# Antibody recognition of a glutaredoxin domain-containing protein

The target is a glutaredoxin domain-containing protein from Pentapetalae.

Target sequence: MDRVRELASKKAAVIFTKSSCYMCHSITQLFYELGASPAVHELDKDAYGREMEWALRSMGCNPSVPAVFIGGKFVGSSKDVISLHVDGSLKQMLMAAKAIWF

Starting antibody Fv, with VH and VL each numbered sequentially: VH: QVQLVQSGAEVKKPGASVKVSCKASGYNITKYGIHWVRQAPGQGLEWMGYIIFDDGDTKYNEKFKGKATMTSDTSASTAYMELSSLRSDDTAVYYCARINRPRPTFLYWGQGTTVTVSS VL: DIVMTQSPSTLSASVGDRVTITCKASQSIYDDLAWYQQKPGKAPKLLISDADKLQSGVPSRFSGSGSGTEFTLTISSLQPDDFATYFCQQYHDKTITFGQGTKLEIK

Modelled complex:
Amino acid sequence: MDRVRELASKKAAVIFTKSSCYMCHSITQLFYELGASPAVHELDKDAYGREMEWALRSMGCNPSVPAVFIGGKFVGSSKDVISLHVDGSLKQMLMAAKAIWF
Amino acid sequence: QVQLVQSGAEVKKPGASVKVSCKASGYNITKYGIHWVRQAPGQGLEWMGYIIFDDGDTKYNEKFKGKATMTSDTSASTAYMELSSLRSDDTAVYYCARINRPRPTFLYWGQGTTVTVSS
Amino acid sequence: DIVMTQSPSTLSASVGDRVTITCKASQSIYDDLAWYQQKPGKAPKLLISDADKLQSGVPSRFSGSGSGTEFTLTISSLQPDDFATYFCQQYHDKTITFGQGTKLEIK
Repeated sequence: MDRVRELASKKAAVIFTKSSCYMCHSITQLFYELGASPAVHELDKDAYGREMEWALRSMGCNPSVPAVFIGGKFVGSSKDVISLHVDGSLKQMLMAAKAIWF
Repeated sequence: QVQLVQSGAEVKKPGASVKVSCKASGYNITKYGIHWVRQAPGQGLEWMGYIIFDDGDTKYNEKFKGKATMTSDTSASTAYMELSSLRSDDTAVYYCARINRPRPTFLYWGQGTTVTVSS
Repeated sequence: DIVMTQSPSTLSASVGDRVTITCKASQSIYDDLAWYQQKPGKAPKLLISDADKLQSGVPSRFSGSGSGTEFTLTISSLQPDDFATYFCQQYHDKTITFGQGTKLEIK
């Protein structure tokens, strides 16, 4: 629980992932296309990965990855992010968090 | 191949103004901003800000607000930076640069334009 | 603004030496740090991004390390071409700042 909140607060954009997750790669690439450079934390490569996955599920992230944080605030998983992207809100959230460069 | 070509050296008197140009080629210029970085003689680098070709939006380092004015001409693929009310401490090499997105690290630089302000 | 402080300001070394240059940030910048090499009369050349990611085409004798507030650039075996000034750059917040530079001179 505390590790997820600690990591999520350290950068303007943070994505929790797993190596086997194809949607995690797609969401990460979307952020790169928008001009963001998110911190990517792979749960399967972290000693506390299982505890972090349980914490993400308890916060309502379903599926547990990708789990996206912008400005230290939980945004959602892939479906939520795609929905925000389609209506233009994702880019505005990233700009407000100072996560985008040109 | 990304290329940034700047206008030539300038010698100015205190109180004058100068406009430096940076012509971009070799990439889709509407996808990136042009950053400006100055270097006083024997000194380090100072980021001045950037301008976006597409909509003309700017971000200025607060230190240079009121001194520098950045503009662009998308049809000419050229960004400009104007320095007003020149003082001797504005003497520097002025670079334009483009980032290697998504990171604001500068992979591509112009050759630099030396601006000398002397009485 | 985040202040980047390099040490030493000037470093004298011989071909073949291992040299280390340090960059300190006034607050945590995670790994949002780049290193540049600059020779007289030339634009800076990007060497390293994200503290330790070597740019394509940069010799492997260059390496970077660190996170948070302290970072190092290491040249494992100094070559004649490496005598230059080196700068660090942070990009953690919306105002980019550079270190003051370290001049690497032939001894």

All structures and shifts in binding described here are computed predictions, not experimental observations.

## Around the target's C-terminal tail

With VH p.Lys59Arg, the antibody is predicted to rank above the starting sequence as a binder. This CDR-H2 lysine has no lasting contact with the target, whereas arginine hydrogen-bonds to the backbone of target Ile100 and lies against target Trp101. Its flat guanidinium group probably suits a site that offers both a backbone acceptor and an aromatic ring. This design becomes the parent sequence, on which further changes are made.

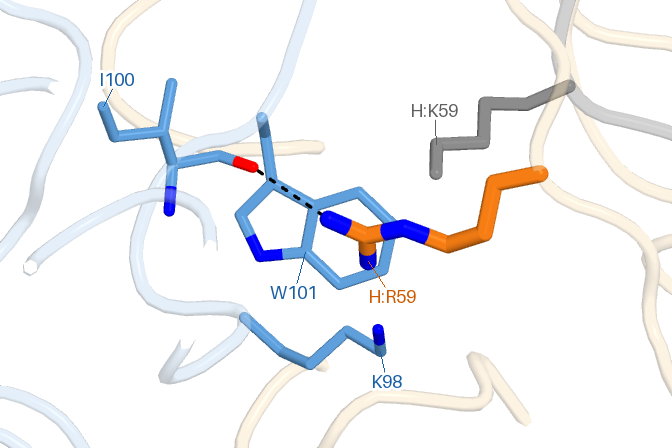
VH p.Lys59Arg, with the old side chain in gray, the new one in orange, and target Lys98, Ile100 and Trp101 in blue. Only one of the repeated predictions is pictured each time, with dashes for its possible hydrogen bonds; the text goes by what most predictions agree on, which may be fewer bonds.

In a word, the prediction for VH p.Gly33Phe with VL p.Lys94Leu is worse, and by a wide margin. In the parent sequence, VH Gly33 in CDR-H1 grazes target Phe102, and VL Lys94 in CDR-L3 rests against target Lys98. The new design cannot be placed reliably on the target. A large ring replacing glycine might crowd the tail, but the two changes cannot be judged separately, and both are dropped.

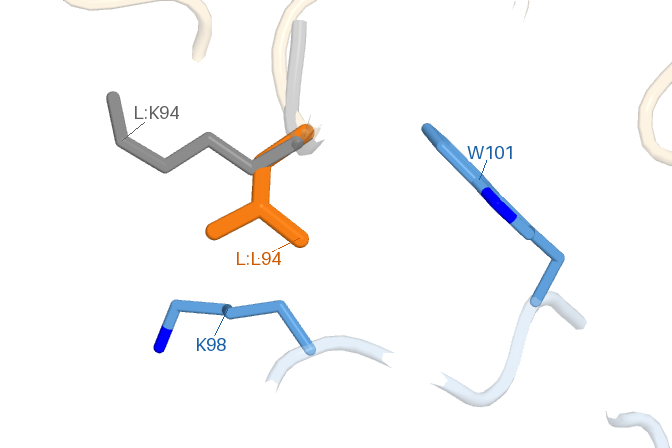
VL p.Lys94Leu, superimposed on the parent pose, with target Lys98 and Trp101.

Following VL p.Asp93Val, the antibody is expected to bind more weakly than the parent sequence. Aspartate and valine alike only brush target Trp101 from this CDR-L3 position, so the contacts do not explain the loss. Aspartate stays.

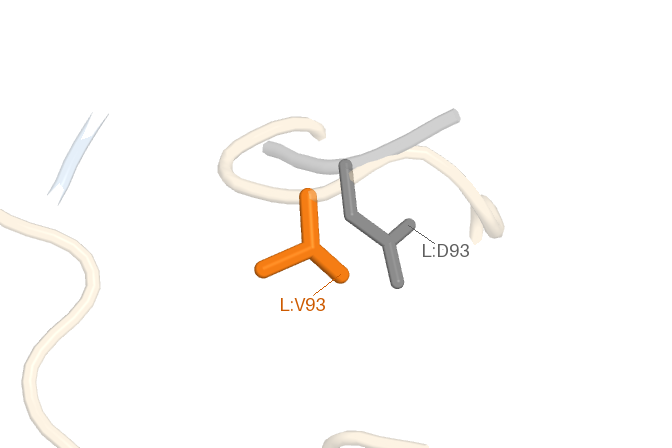
VL p.Asp93Val, with no target residue near enough to be drawn.

## Target Lys11 and the region around Ser37

The pairing of VH p.Tyr32Phe and VL p.His92Gln is modelled as unfavorable for binding. Either ring at VH position 32 scarcely reaches target Phe102, and VL Gln92 preserves the histidine's hydrogen bond to the target Lys10 backbone and its contact with target Lys11. The cost may be indirect, since packing disappears between VH Arg101 and target Phe102, VL Asp32 and target Lys11, and VL Lys94 and target Lys98. Neither change is kept.

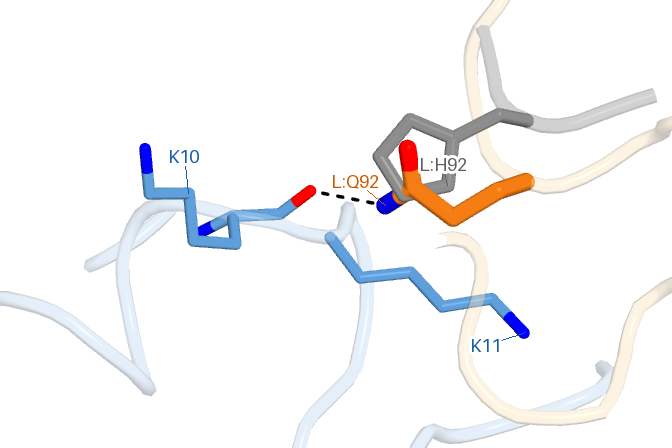
VL p.His92Gln beside target Lys10 and Lys11.

Combining VL p.Tyr30Gly with VL p.Asp93Leu appears to impair predicted binding severely. VL Tyr30 in CDR-L1 lies against target Ala39 and His41 in the parent sequence, while VL Asp93 is marginal to the interface. No dependable pose emerges for the design, which is set aside. Losing the tyrosine ring is a plausible cause, although the leucine may contribute.

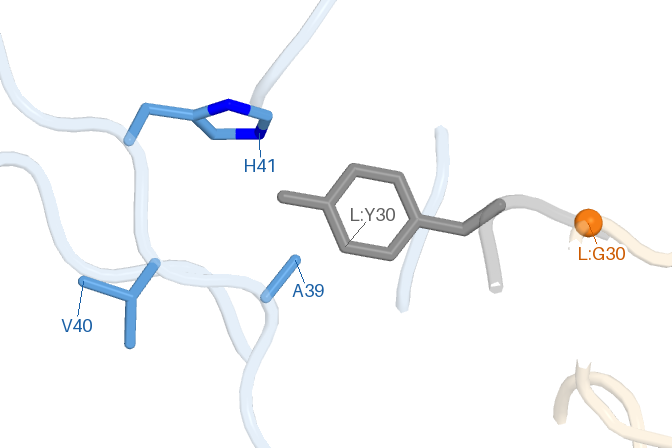
VL p.Tyr30Gly with target Ala39, Val40 and His41.

For VH p.His35Phe with VH p.Arg103Asn, computed binding is lower. Phenylalanine at VH position 35 still meets target Trp101 but cannot reproduce the histidine's hydrogen bond to the target Phe102 backbone. In CDR-H3, asparagine hydrogen-bonds to target Ser37, which the arginine only skims. Elsewhere, VL Tyr30 and Asp93 gain contacts with target Lys10 and Ala12 respectively, while VH Arg101 loses its bond to the target Trp101 backbone and VL Asp32 its packing against target Lys11. The bonds to the tail may be worth more than the gains, and the parent sequence stands.

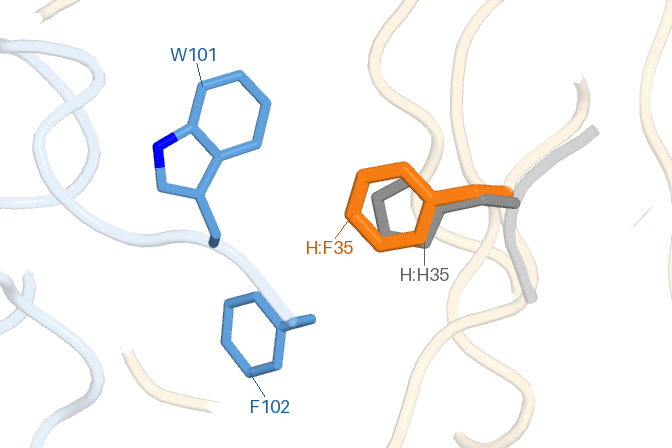
VH p.His35Phe next to target Trp101 and Phe102.

With VL p.Asp32Ile, the antibody is predicted to rank below the parent sequence. The CDR-L1 aspartate both touches target Lys11 and forms a salt bridge with it. Isoleucine keeps the packing but offers no countercharge, which probably accounts for the loss in this pose. The design is not taken forward.

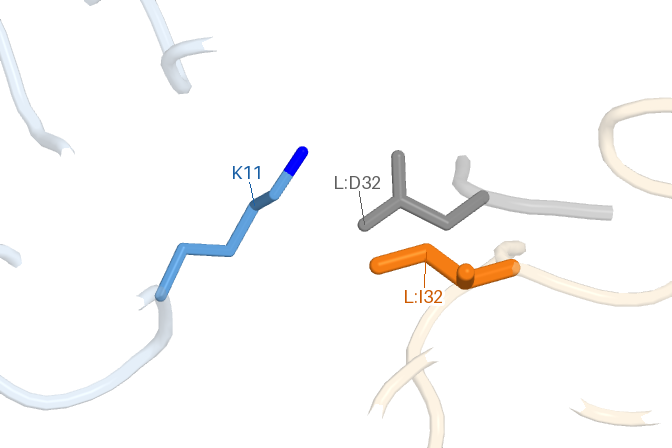
VL p.Asp32Ile with target Lys11.

The predicted verdict on VH p.Pro102Ala is, in short, much worse. This CDR-H3 proline fits against target Gly35, Ala36 and Ser37, and the alanine design has no trustworthy placement. Proline supplies a compact nonpolar surface and restricts its own backbone, so removing it may sacrifice both fit and loop shape. Proline is retained.

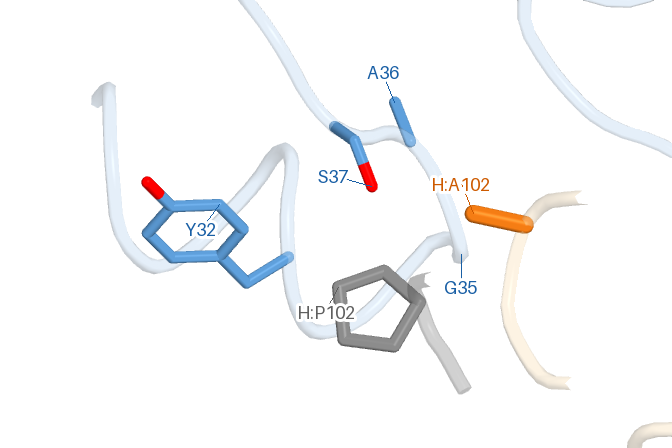
VH p.Pro102Ala with target Tyr32, Gly35, Ala36 and Ser37.

Following VL p.Asp32Ile together with VL p.Lys94Glu, the antibody is expected to bind more strongly. The pose shifts, and VL Ile32 lies against target Tyr32, where the aspartate had paired with target Lys11. VL position 94 leaves target Lys98, its glutamate now packing against target Lys11 and hydrogen-bonding to the target Ala12 backbone. VH Asp57 gains a salt bridge with target Lys98, and VH Arg103 a bond to the target Tyr32 backbone. In exchange, VH Arg101 gives up contacts with target Trp101 and Phe102, and VH Pro102 leaves target Gly35.

Because the isoleucine alone is unfavorable, the glutamate makes the difference in this background, perhaps by giving target Lys11 a new acidic neighbor. Whether it would help on its own is untested. Both changes enter the parent sequence.

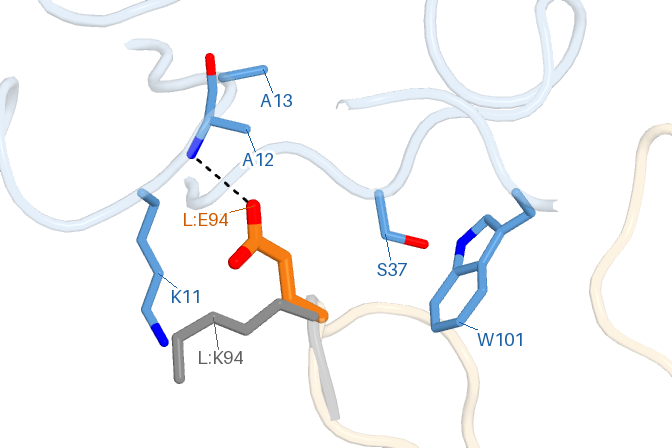
VL p.Lys94Glu, with the earlier binder superimposed on the new pose, among target Lys11, Ala12, Ala13, Ser37 and Trp101.

The combination of VH p.Lys31Trp and VL p.Glu94Ser is computed to be highly unfavorable for binding. VH Lys31 in CDR-H1 hardly contacts target Phe102, whereas VL Glu94 engages target Lys11 and Ala12. Serine may be too short to do the same, but without a reliable pose or separate designs, the bulky tryptophan is equally suspect. Both changes are discarded.

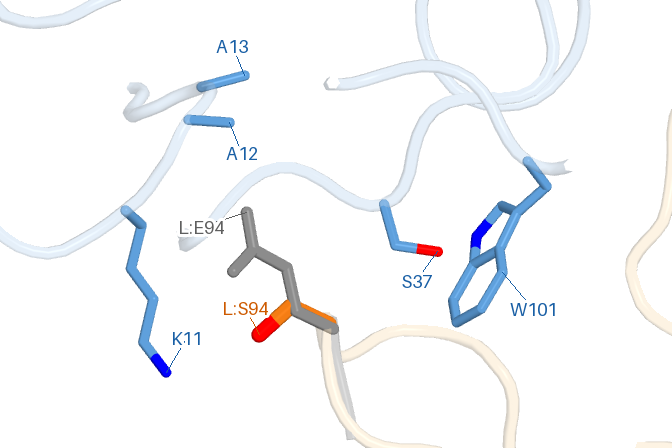
VL p.Glu94Ser, superimposed on the parent pose, with target Lys11, Ala12, Ala13, Ser37 and Trp101.

## The aromatic surfaces of target Tyr32 and Phe102

Pairing VL p.Tyr30Asp with VL p.Asp93Gln appears to weaken modelled binding greatly. VL Tyr30 now covers target His25, Thr28 and Tyr32 along a helix, and the small, charged aspartate holds no stable contact. VL Gln93 settles against target Ser37, which its predecessor only grazes. Some packing is gained elsewhere, but the losses include VH His35 against target Trp101 and the salt bridge from VH Arg103 to target Glu33. Removal of the ring is a likely contributor, though it is not isolated here. The parent sequence is unchanged.

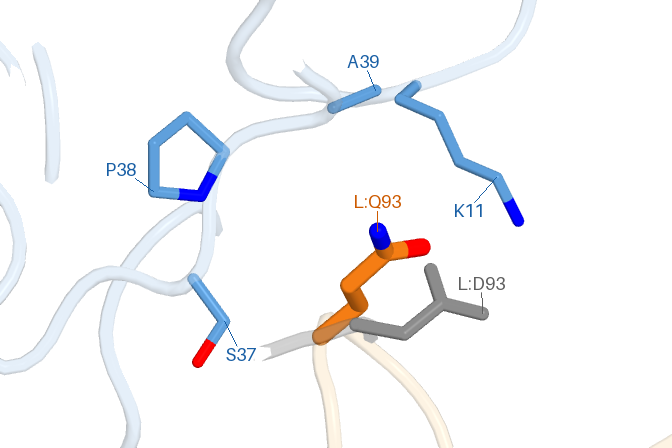
VL p.Asp93Gln with target Lys11, Ser37, Pro38 and Ala39.

For VH p.Ile52Leu with VL p.Tyr91His, predicted binding is higher. Leucine in CDR-H2 meets target Phe102, as isoleucine does. In CDR-L3, histidine keeps the hydrogen bond from its own backbone to target Ser37, adds a side-chain bond to that serine, and packs against target Tyr32. The smaller ring, with its polar nitrogens, may fit this spot better, although credit cannot be divided between the changes. VL Tyr30 trades target Thr28 for Val40, and VL Asp93 reaches target Lys11 and Ala39, while VH His35 and Asp57 lose packing against the tail. Both changes join the parent sequence.

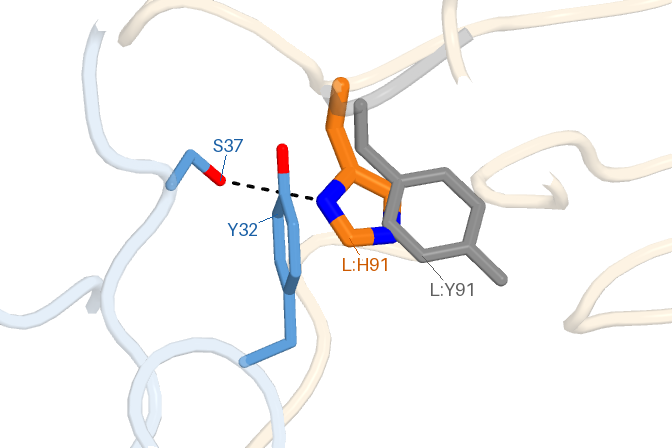
VL p.Tyr91His beside target Tyr32 and Ser37.

With VL p.Tyr30Asn, the antibody is expected to rank far below the parent sequence. Tyrosine rests on target Val40, but asparagine finds no lasting partner. Although VH His35 regains target Trp101, VL His91 and His92 lose contacts with target Tyr32, and VL His91 also loses its side-chain bond to target Ser37. This single change suggests that the tyrosine supports the neighboring CDR-L3 contacts as well as its own, and tyrosine remains.

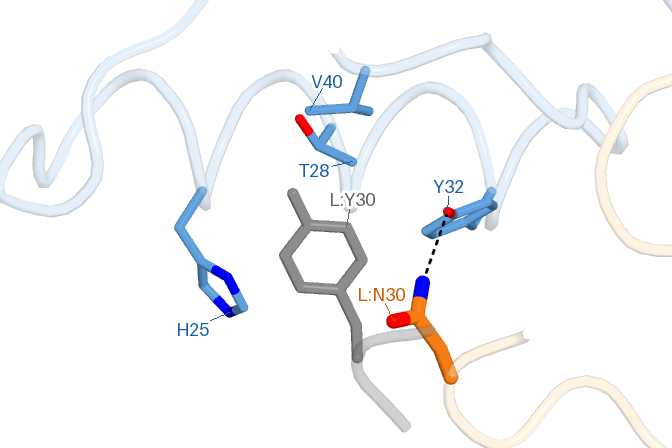
VL p.Tyr30Asn with target His25, Thr28, Tyr32 and Val40.

Put briefly, the computed result for VH p.Lys31Phe is far worse. Both side chains make only glancing contact with target Phe102, so the contacts leave this large effect unexplained. Lysine is kept.

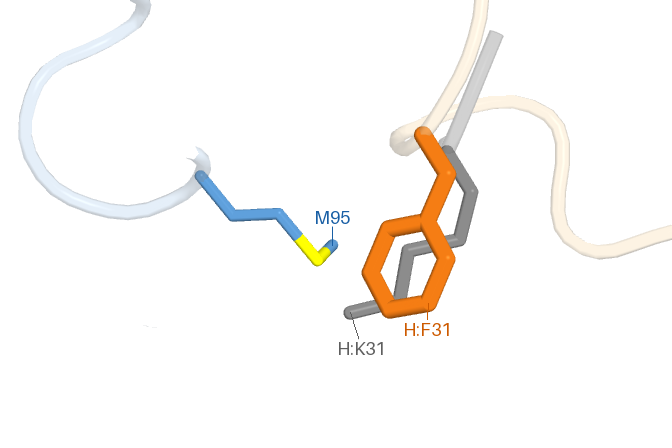
VH p.Lys31Phe, with the earlier binder superimposed on the new pose, near target Met95.

## Where CDR-L3 meets the target's loops and strands

Following VH p.Leu52Met and VL p.Glu94Asp, the antibody is predicted to bind more weakly. Methionine maintains the leucine's contact with target Phe102. VL Glu94 packs against target Lys11 and Ala12 and hydrogen-bonds to the backbone of target Ala12 and Ala13, whereas aspartate retains only the main-chain bond to target Ser37. The charge is the same, so shorter reach is the likely difficulty, though a cost from methionine cannot be excluded. Neither change is adopted.

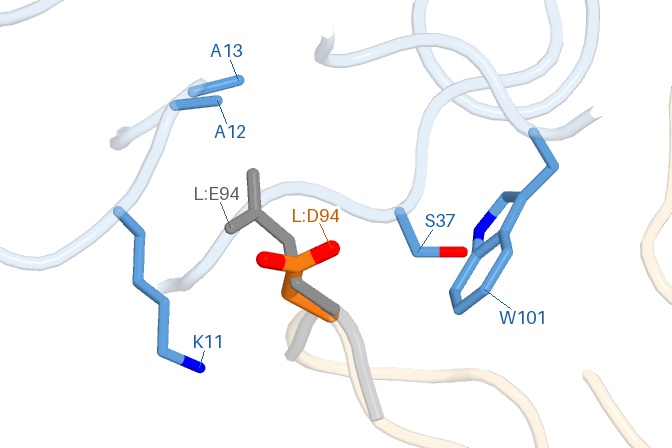
VL p.Glu94Asp with target Lys11, Ala12, Ala13, Ser37 and Trp101.

Together, VH p.Pro102Asp and VL p.His92Phe are modelled as strongly unfavorable for binding. In the parent sequence, VH Pro102 lies against target Glu33, while VL His92 hydrogen-bonds to target Tyr32 and touches target Val40. The design yields no convincing pose and is dropped. Aspartate could be repelled by the target glutamate, and phenylalanine cannot make the histidine's hydrogen bond, so either may be responsible.

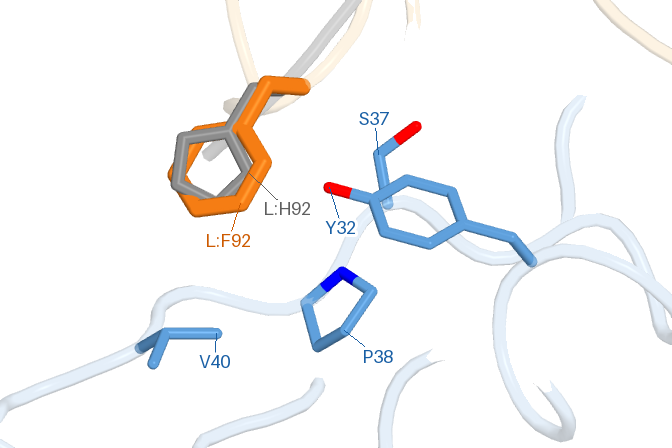
VL p.His92Phe, superimposed on the parent pose, with target Tyr32, Ser37, Pro38 and Val40.

On its own, VL p.Glu94Gly appears to impair predicted binding. Glycine preserves the main-chain bond to target Ser37 but loses the glutamate's contacts with target Lys11, Ala12 and Ala13. The same contacts vanish with aspartate, supporting the inference that this position needs a side chain long enough to reach the target backbone. Glutamate stays.

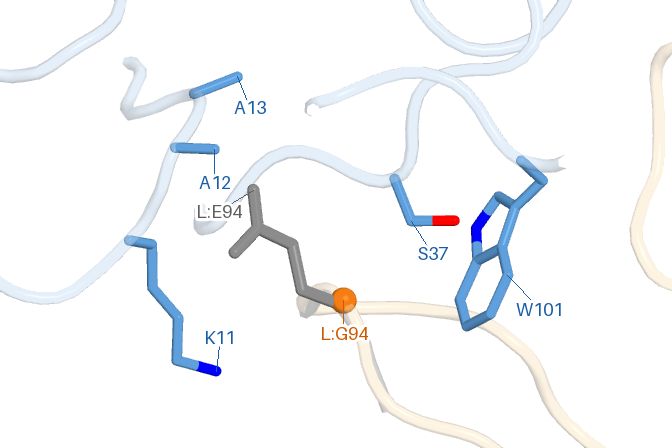
VL p.Glu94Gly with target Lys11, Ala12, Ala13, Ser37 and Trp101.

## The whole interface

The best design carries VH p.Ile52Leu and p.Lys59Arg with VL p.Asp32Ile, p.Tyr91His and p.Lys94Glu. It is predicted to bind far better than the starting antibody, and its interface is modelled with confidence.

Final sequence: VH: QVQLVQSGAEVKKPGASVKVSCKASGYNITKYGIHWVRQAPGQGLEWMGYILFDDGDTRYNEKFKGKATMTSDTSASTAYMELSSLRSDDTAVYYCARINRPRPTFLYWGQGTTVTVSS VL: DIVMTQSPSTLSASVGDRVTITCKASQSIYDILAWYQQKPGKAPKLLISDADKLQSGVPSRFSGSGSGTEFTLTISSLQPDDFATYFCQQHHDETITFGQGTKLEIK

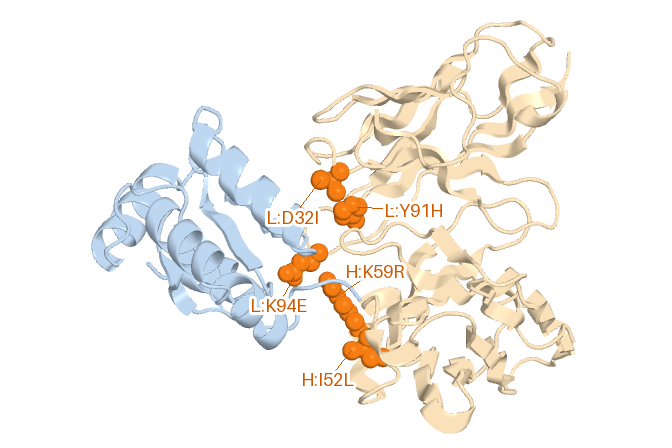
The final complex, with the target in pale blue, the binder in pale orange and the side chains that differ from the start as orange spheres.

The predictions favor a binder that surrounds target Trp101 and Phe102 with aromatic and aliphatic side chains, here VH Trp47, Tyr50, Leu52, Ile99 and Pro104 and VL Ile96. Arginines at VH positions 59 and 101 add packing against those rings. Polar partners complete the hold on the tail, with VH His35 bonding to the target Phe102 backbone and VH Asp57 pairing with target Lys98.

Around target Tyr32, Ser37 and Val40, the favored VL residues are tyrosine at position 30 and hydrogen-bonding histidines at 91 and 92, while VH Pro102 and Arg103 meet target Glu33. Target Lys11 to Ala13 suits acidic partners, with aspartate at VL position 93 and the longer glutamate at 94. Isoleucine at VL position 32 is favored only in the company of that glutamate.

The predictions argue against small replacements for VL Tyr30, shortening VL Glu94, or removing VH Pro102. Designs with nonpolar residues at VL position 93 or aromatic ones at VH position 31 also fare poorly, even though the replaced residues scarcely touch the target at the time, so sparse contact is no assurance that a position is free to change.